# A nanobody against a ubiquitin-like protease family protein

The starting design was a 118-residue nanobody that sat on its target mainly through CDR2 and CDR3. The target was a ubiquitin-like protease family profile domain-containing protein from Eurotiomycetidae, possibly a single domain of it.

Target sequence: MASHSMSREDIAKQYENYSIYVMLSSRGANPGFHWGIFIPTKTPDGHLWHATNREGGWKLDQRPSKNVPYSLSLVLAHKIGSVNNANWQTCIDTLNGIPAGPHPSPNTGETFSCRTWVKDAIIALEKNGIITLSKSIARIEETLLDAAAGYKDDVEVGGKIAKVKNSQI

Starting nanobody: QWQLVESGGGLVQAGGSLRLSCTASGFPLSTYIPGWYRQTAGNEREWVAFIRLRGGRVYADSVKGRFTISRDNAKNTVYLQMNSLKPEDTAVYYCATEDPLEPGLFSWGQGTPVTVSS

Modelled complex:
Amino acid sequence: MASHSMSREDIAKQYENYSIYVMLSSRGANPGFHWGIFIPTKTPDGHLWHATNREGGWKLDQRPSKNVPYSLSLVLAHKIGSVNNANWQTCIDTLNGIPAGPHPSPNTGETFSCRTWVKDAIIALEKNGIITLSKSIARIEETLLDAAAGYKDDVEVGGKIAKVKNSQI
Amino acid sequence: QWQLVESGGGLVQAGGSLRLSCTASGFPLSTYIPGWYRQTAGNEREWVAFIRLRGGRVYADSVKGRFTISRDNAKNTVYLQMNSLKPEDTAVYYCATEDPLEPGLFSWGQGTPVTVSS
Repeated sequence: MASHSMSREDIAKQYENYSIYVMLSSRGANPGFHWGIFIPTKTPDGHLWHATNREGGWKLDQRPSKNVPYSLSLVLAHKIGSVNNANWQTCIDTLNGIPAGPHPSPNTGETFSCRTWVKDAIIALEKNGIITLSKSIARIEETLLDAAAGYKDDVEVGGKIAKVKNSQI
Repeated sequence: QWQLVESGGGLVQAGGSLRLSCTASGFPLSTYIPGWYRQTAGNEREWVAFIRLRGGRVYADSVKGRFTISRDNAKNTVYLQMNSLKPEDTAVYYCATEDPLEPGLFSWGQGTPVTVSS
């Protein structure tokens, strides 16, 4: 079978502008994934939201980026919905309003993490009419983790690029 | 202070070899994803090679089979061994790292020029 590296253009083409992606990134030998939300606006350009604890406490890092699709740690980007002109500002306000800890998730009771931030964000996006969920948040998490865990070694050891899934979660 | 310092660039004849080094200071390279990039005048910076936390190596098609990326975590250093160099490999080579917990946010070295004469 052919081995190849994809160009940056080929990587960017996998993303749909104004689709909402959950991003799961490898933490190397550490268990679990780093979780974030990315909305491309003109691929590879877009906007990233994720909770981060790099600076001695949890905070929401939300920023424009030209490079998130090119992240070397990325394992899986999975579409969960999309936005349009009518609900774009509501989507932004929803995501910016999700607390970045330190308290447990109000929706699941779990200890705060980048994962629970994203789960809370998904629930809020549905509550505000931005996306429609066909499964519980627990089932969505299981689907995302199974897909990412099944592909992590292909990326980390096998040298493959991240998988981008545009199908219904 | 957190920084990346490249070395090993220079002038070499086509068919020759060079080894670039990039030493990190102020942070352990073992938890970051280092890579090499290059840039020619008037063009965007392009990736060349990188090595993931668990050892997966990725190369641009134009260098595959000729360049080898490696790292030595004890020396906090990443290397690019460049063999069978061609004039088309002439560029400024940059070391960069990504923190896997800050997707898409790269830290860059100052670059080291490589010139391959025909």

Numbering runs sequentially along each chain, not by an antibody scheme. CDR2 lay against the target helix bearing Asp153 and Glu156, while CDR3 reached across target His34, Arg54 and Arg63. Between them, binder Ile33 and Phe50 rested on target Leu72. Both chains have an Arg54, and all replacements were in the binder.

Every structure was predicted, and the effect of each change was inferred from the modelled interface, not measured.

## CDR2, CDR3 and the target's Arg63 edge

Candidate 1 carried T31S, R57I and L105Q. Thr31 had no steady contact, Arg57 grazed target Gly159, and Leu105 grazed target Arg63. It ranked better and became the working design. Gln105 lay against Arg63 and hydrogen-bonded to it, while Ser31 and Ile57 made no lasting contact. An amide can accept a hydrogen bond from arginine as leucine cannot, a plausible but unisolated source of the gain.

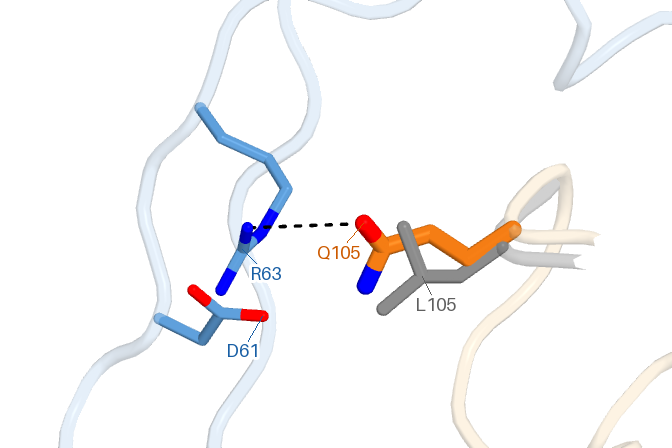
L105Q beside target Asp61 and Arg63, with the old side chain gray, the new one orange and target residues blue. Here and below, any dashes link polar atoms that lie close in one sampled model; the text counts only contacts that most of the models share.

Candidate 2 combined L53A, G104Q, Q105K and F106W. On the target, Leu53 had touched Gly28 and Glu156, Gln105 held Arg63, Phe106 met Asn67 and Leu72, and Gly104 skimmed the surface around Val68. The result was a poorer predicted binder. Gln104 reached Val68, but the bonds from positions 53 and 105 disappeared, and Trp106 kept only Leu72. Lys105 sat near target Arg54, so charge repulsion may have contributed.

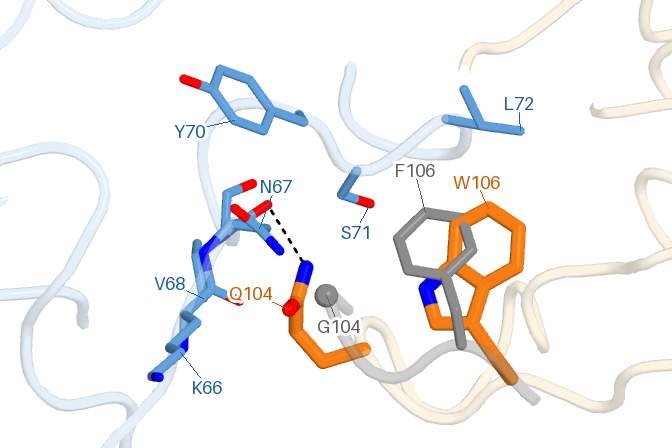
G104Q and F106W with target Asn67, Val68 and Leu72.

Candidate 3 introduced I33V, R54K and G104T. Ile33 had covered target Leu72 and Ser73, Gly104 made only glancing contacts, and binder Arg54 had a salt bridge to target Asp153. It ranked far worse. Lys54 kept that bridge, near target Lys152, and Thr104 bonded to target Arg63, but Val33 and binder Pro100 both lost Ser73. The loops may have seated less well, though the contacts hardly explain so large a drop.

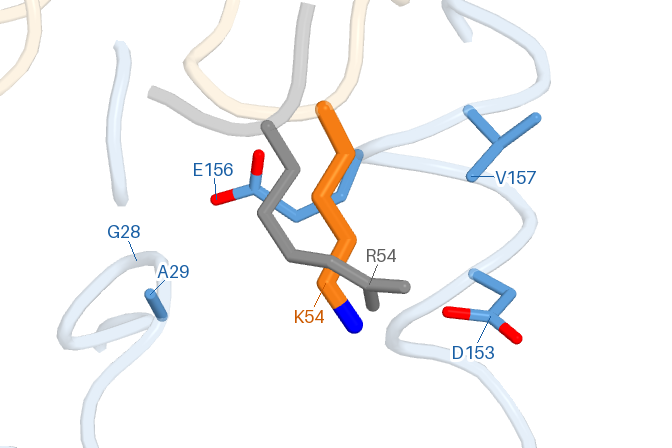
R54K with target Asp153, Glu156 and Val157.

Candidate 4 paired Y32F with L53P. Tyr32 had brushed target Arg54, while Leu53 lay on target Gly28 and bonded through its backbone to target Glu156. This was a better predicted binder, and both replacements were kept. Phe32 remained peripheral. Pro53 retained Gly28 but, lacking a backbone NH, gave up the bond. Binder Arg54 gained a salt bridge to Glu156, and binder Pro100 settled on target Arg27 and Gly28. Proline may have stiffened CDR2 in a favorable shape.

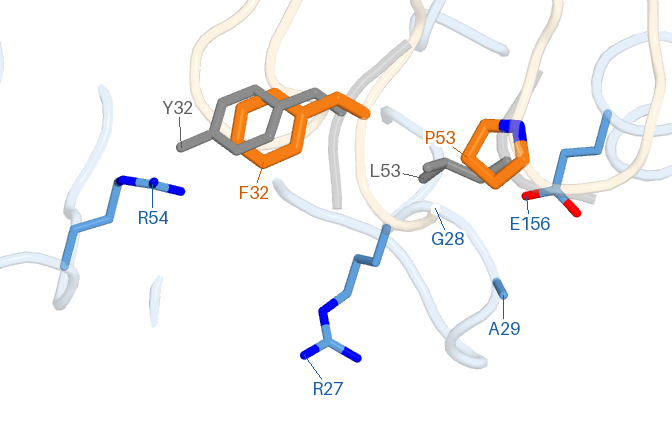
L53P and Y32F with target Gly28, Arg54 and Glu156.

## CDR2 at the acidic helix

Candidate 5 made F32Q, R54M, G55Q and F106R. Binder Arg54 had bridged target Asp153 and Glu156, whereas the other three residues made little or no contact. It ranked far worse. Met54 touched target Gly28 and Glu156, and the other new side chains stayed marginal. Methionine offers length without charge, so the lost salt bridges were a likely cost.

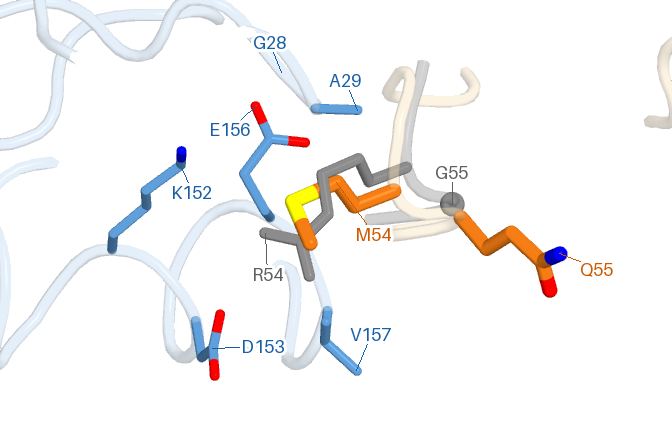
R54M and G55Q near target Gly28, Asp153 and Glu156.

Candidate 6 brought I33L, R52Y, R54F and G104F. Arg52 had hydrogen-bonded to the backbone of target Leu72, Val155 and Lys160. Binder Arg54 held the helix's acids, Ile33 covered Leu72, and Gly104 skimmed target Val68. It was a far poorer predicted binder and could not be placed reliably, so its contacts are unknown. Aromatic rings probably could not reproduce the arginines' polar bonds.

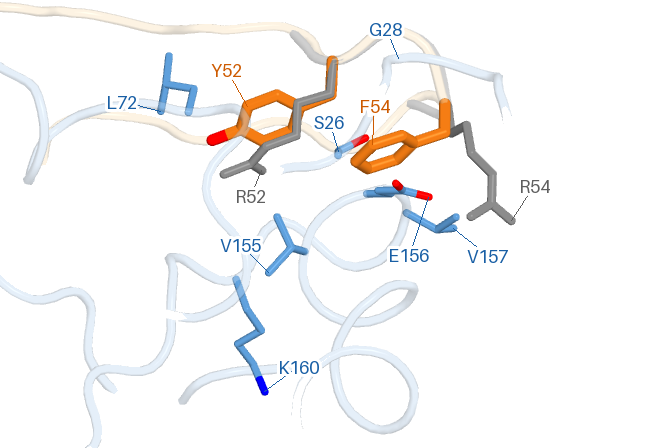
R52Y and R54F laid onto the earlier design's pose, with target Leu72, Val155, Glu156 and Lys160.

Candidate 7 contained R54F, G56P, V58T and D99N. Besides binder Arg54's bridges, the old contacts were Gly56's backbone bond to target Glu156, Val58's light touch on target Leu72 and Gly159, and Asp99's salt bridge to target Arg54. It ranked far worse, and the pose shifted. Phe54 lay on target Ala29, Pro56 merely touched Glu156, and Asn99 had no steady partner. Thr58's new bond to the Glu156 backbone apparently could not offset these losses.

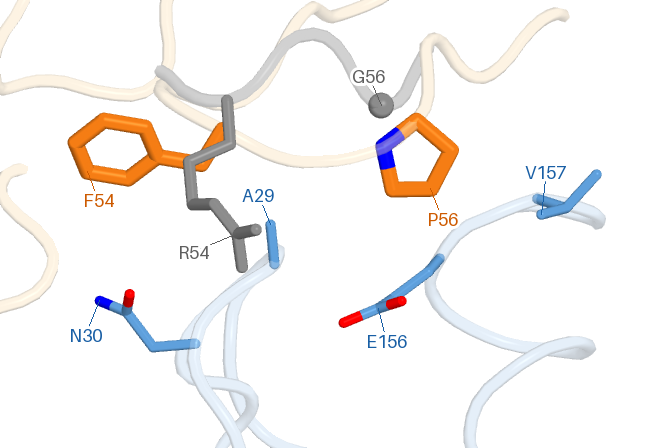
R54F and G56P with target Ala29, Glu156 and Val157, the old binder laid onto the new pose.

## The CDR3 loop

Candidate 8 moved a charge with E102Q and Q105E. Glu102 had sat near the like-charged target Asp61, and Gln105 had bonded to target Arg63. The ranking was essentially unchanged, so the working design stayed. Gln102 leaned on target Arg54, and Glu105 formed a salt bridge with Arg63. Both look favorable, and the contacts do not explain why no gain followed.

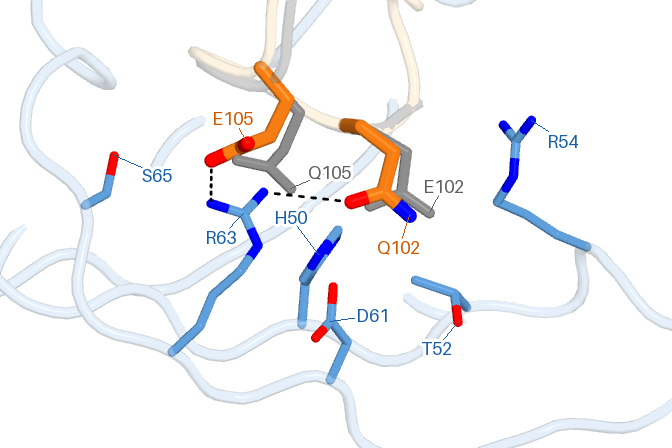
E102Q and Q105E with target Arg54, Asp61 and Arg63.

Candidate 9 carried G56R, E98R and D99T. On the target, Gly56 had bonded to Glu156, Glu98 to Ser71 and the Leu72 backbone, and Asp99 had paired with Arg54. A far poorer predicted binder resulted, with no dependable placement. Replacing both acids, one with arginine, probably removed hydrogen-bond acceptors and mismatched a basic surface, though Arg56 could also have disturbed CDR2.

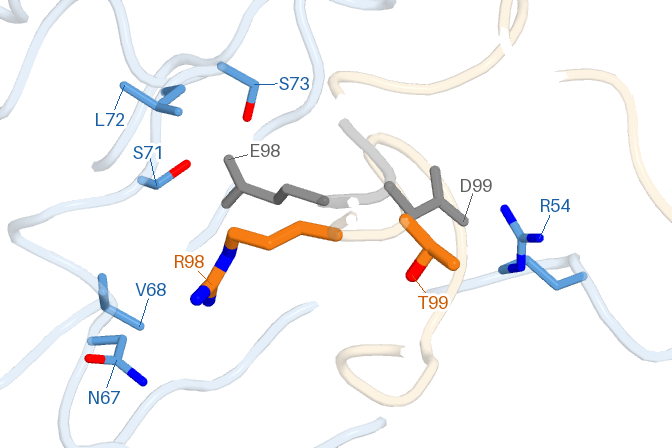
E98R and D99T laid onto the earlier design's pose, with target Arg54, Ser71 and Leu72.

Candidate 10 joined R54V to P100Q. Binder Arg54 had paired with the helix's acids, and Pro100 had rested on target Arg27 and Gly28, bonding through its backbone to target Ser73. It ranked far worse. Gln100 kept that bond and added one to the Gly28 backbone. Val54 sat on target Gly28 and Ala29, and binder Arg52 and Gly56 lost their bonds to target Lys160 and Glu156. A loosened CDR2 seemed the likelier cause.

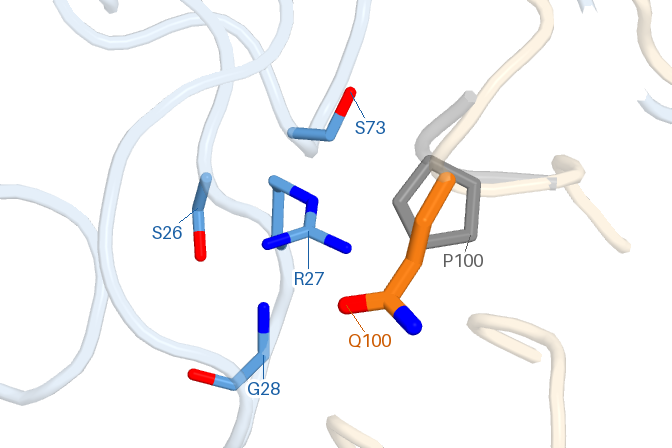
P100Q with target Arg27, Gly28 and Ser73.

## Target Leu72 and the surfaces on either side

Candidate 11 combined F32H, I33L, R52M and R54L. Phe32 had grazed target Arg54, Ile33 covered target Leu72 and Ser73, and the arginines held the target's backbone and acids. It ranked far worse and moved on the target. Leu33 kept its partners, but Met52 touched only target Gly159, and Leu54 contacted Glu156 without a salt bridge. Hydrophobic contact appeared to be a weak substitute for the polar network.

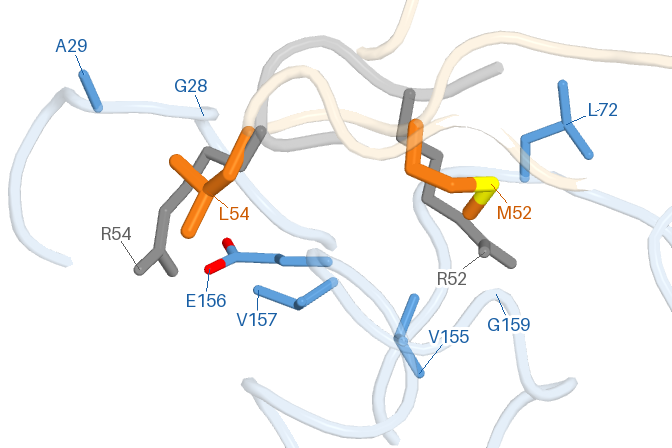
R54L and R52M with target Leu72, Val155, Glu156 and Gly159.

Candidate 12 introduced I57T, L101R, E102M and Q105D. On the target, Ile57 had grazed Gly159, Leu101 lay on Arg27 and His34, Glu102 neighbored Asp61, and Gln105 held Arg63. It was a poorer predicted binder. Met102 met target Arg54 and Asp105 bridged Arg63, but Arg101 put positive charge beside that same Arg54. Binder Pro100 and Pro103 lost backbone bonds, suggesting that repulsion unsettled CDR3.

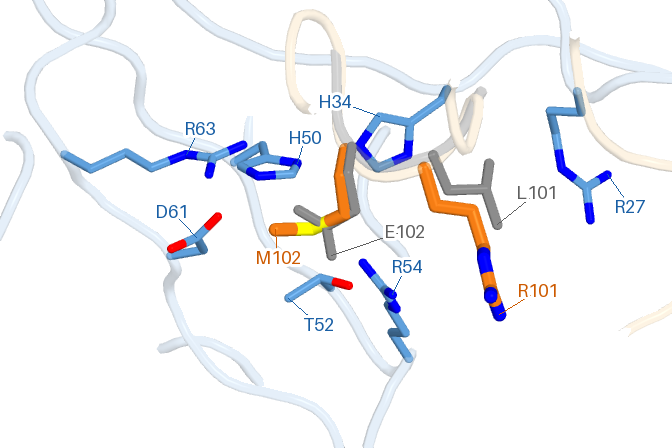
E102M and L101R with target Arg27, His34, Arg54 and Asp61.

Candidate 13 made R52G and E98N. Both old residues had bonded to the target Leu72 backbone, with Arg52 also reaching target Val155 and Lys160, and Glu98 target Ser71. It ranked far worse, and its position was too uncertain to read contacts. Glycine has no side chain and asparagine is shorter than glutamate, so both central attachments may have been lost.

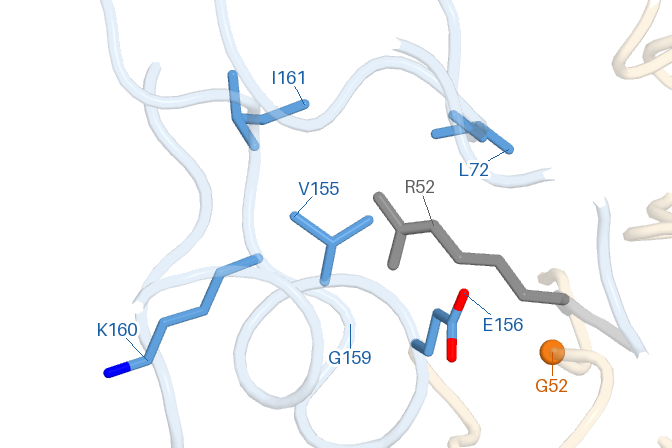
R52G with target Leu72, Val155 and Lys160.

Candidate 14 contained I33L, R54L, I57M and E102Q. On the target, Ile33 had covered Leu72 and Ser73, Ile57 grazed Gly159, and Glu102 lay near Asp61. Binder Arg54 held its salt bridges. The prediction was a far poorer binder. Leu33 preserved its contacts, while Met57 and Gln102 touched little. Leu54 could not pair with the acids, and neighboring CDR2 bonds to target Lys160 and Glu156 vanished, again implicating position 54.

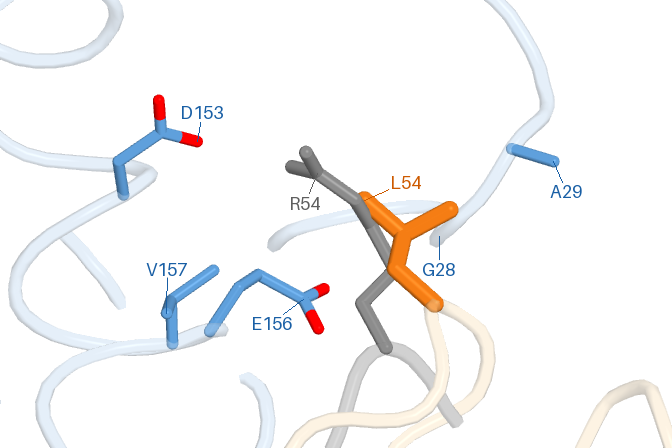
R54L with target Gly28, Ala29, Asp153 and Glu156.

## The target's strand face and neighboring loops

Candidate 15 brought P28T, P34A, L101M and E102M. Neither proline had a steady contact. Leu101 had lain on target Arg27 and His34, and Glu102 near target Asp61. It ranked better, and all four replacements entered the working design. Met101 added target Arg54 to its partners, and Met102 lay against that arginine and target His50. Flexible, neutral chains probably fitted this face while relieving repulsion. Thr28 and Ala34 made no steady contact, but could have affected loop shape.

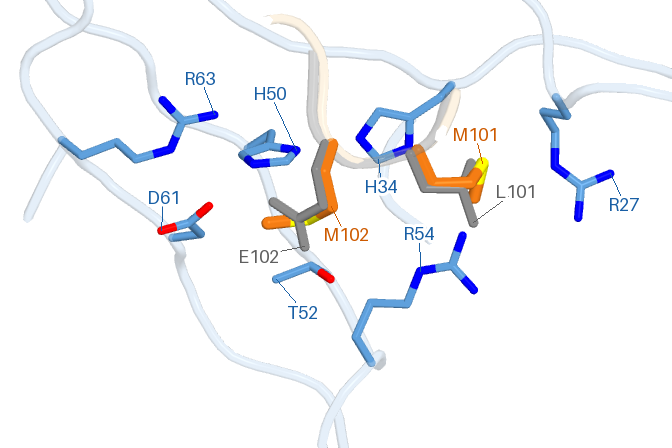
L101M and E102M with target His34, His50, Arg54 and Asp61.

Candidate 16 paired R54Y with G55A. Binder Arg54 had bridged target Asp153 and Glu156 despite nearby target Lys152, and Gly55 had skimmed the helix. It ranked far worse. In a shifted pose, Tyr54 touched only target Ala29, Ala55 had no steady partner, and binder Gly56 lost its backbone bond. CDR2 seemed to have lost much of its hold on the helix.

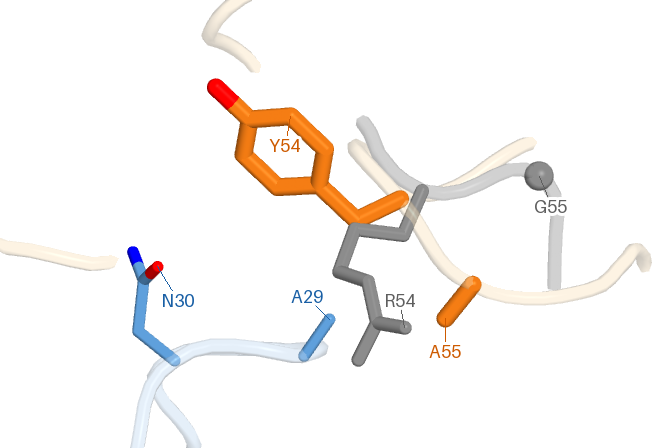
R54Y and G55A with target Ala29 and Asn30, the old binder laid onto the new pose.

Candidate 17 carried R54M, P100E and Q105D. Binder Arg54 had held the acids, Pro100 covered target Arg27 and Gly28, and Gln105 bonded to target Arg63. This was a far poorer predicted binder. Met54 kept only target Ala29, Glu100 lay on target Ser73, and Asp105 scarcely reached Arg63. Losses in both loops probably added together.

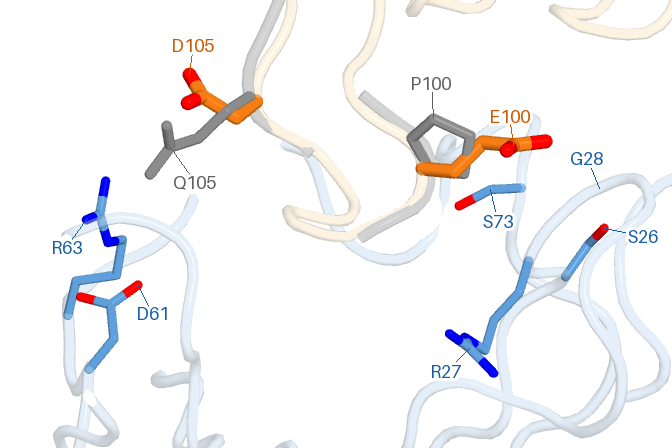
P100E and Q105D with target Arg27, Gly28, Arg63 and Ser73.

Candidate 18 combined D99S, M102Q and Q105E. On the target, Asp99 had bridged Arg54, Met102 covered His50 and Arg54, and Gln105 held Arg63. It ranked worse. Ser99 only grazed target Ser73, and Gln102 bonded to target Arg54 but left His50. Glu105 bridged both target arginines while approaching target Asp61. The relocated acid may have brought repulsion without making up for the lost contacts.

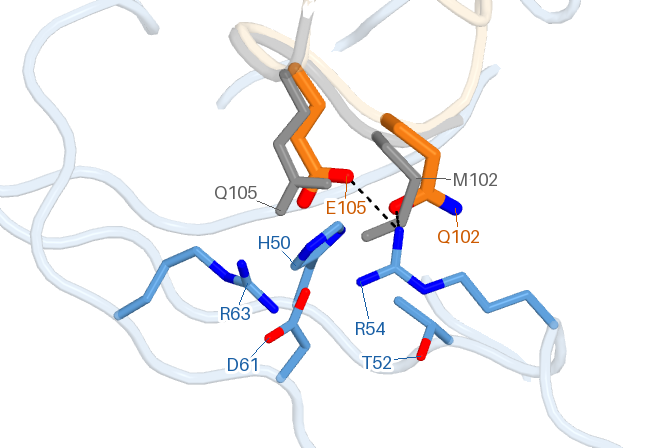
M102Q and Q105E with target His50, Arg54, Asp61 and Arg63.

## The whole interface

Candidate 15 was the best overall, ranking far better than the start with a confidently predicted interface. It carried P28T, T31S, Y32F, P34A, L53P, R57I, L101M, E102M and L105Q.

Final nanobody: QWQLVESGGGLVQAGGSLRLSCTASGFTLSSFIAGWYRQTAGNEREWVAFIRPRGGIVYADSVKGRFTISRDNAKNTVYLQMNSLKPEDTAVYYCATEDPMMPGQFSWGQGTPVTVSS

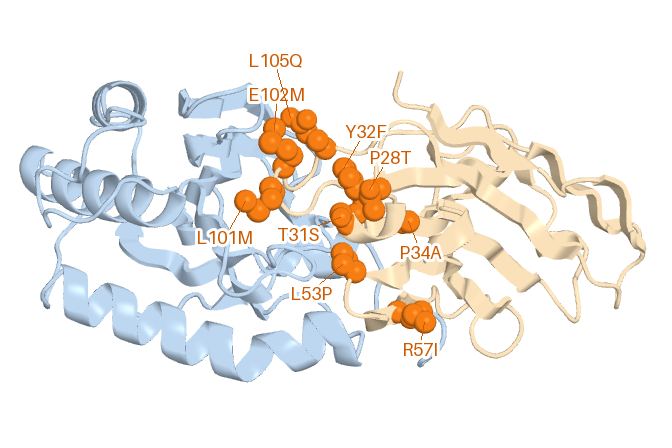
The final complex, with the target pale blue, the binder pale orange and side chains that differ from the start as orange spheres.

The predictions favor arginine at binder position 52, to bond with the target backbone, and at 54, to pair with target Asp153 and Glu156. Every candidate replacing either ranked far worse, even with lysine at 54, although no replacement was tested alone. They also favor binder Pro53 on target Gly28, binder Gly56 against the helix, and hydrophobic binder Ile33 and Phe50 over target Leu72.

In CDR3, they favor Glu98 at target Ser71 and Leu72, Asp99 opposite target Arg54, and Pro100 against target Arg27 and Gly28. Flexible, neutral methionines at 101 and 102 suit the strand face, as does a hydrogen-bond acceptor such as glutamine at 105. The changes to avoid appear to be positive charge at 101 or 105, a side chain at 104, and above all the loss of the CDR2 arginines or the acids at 98 and 99.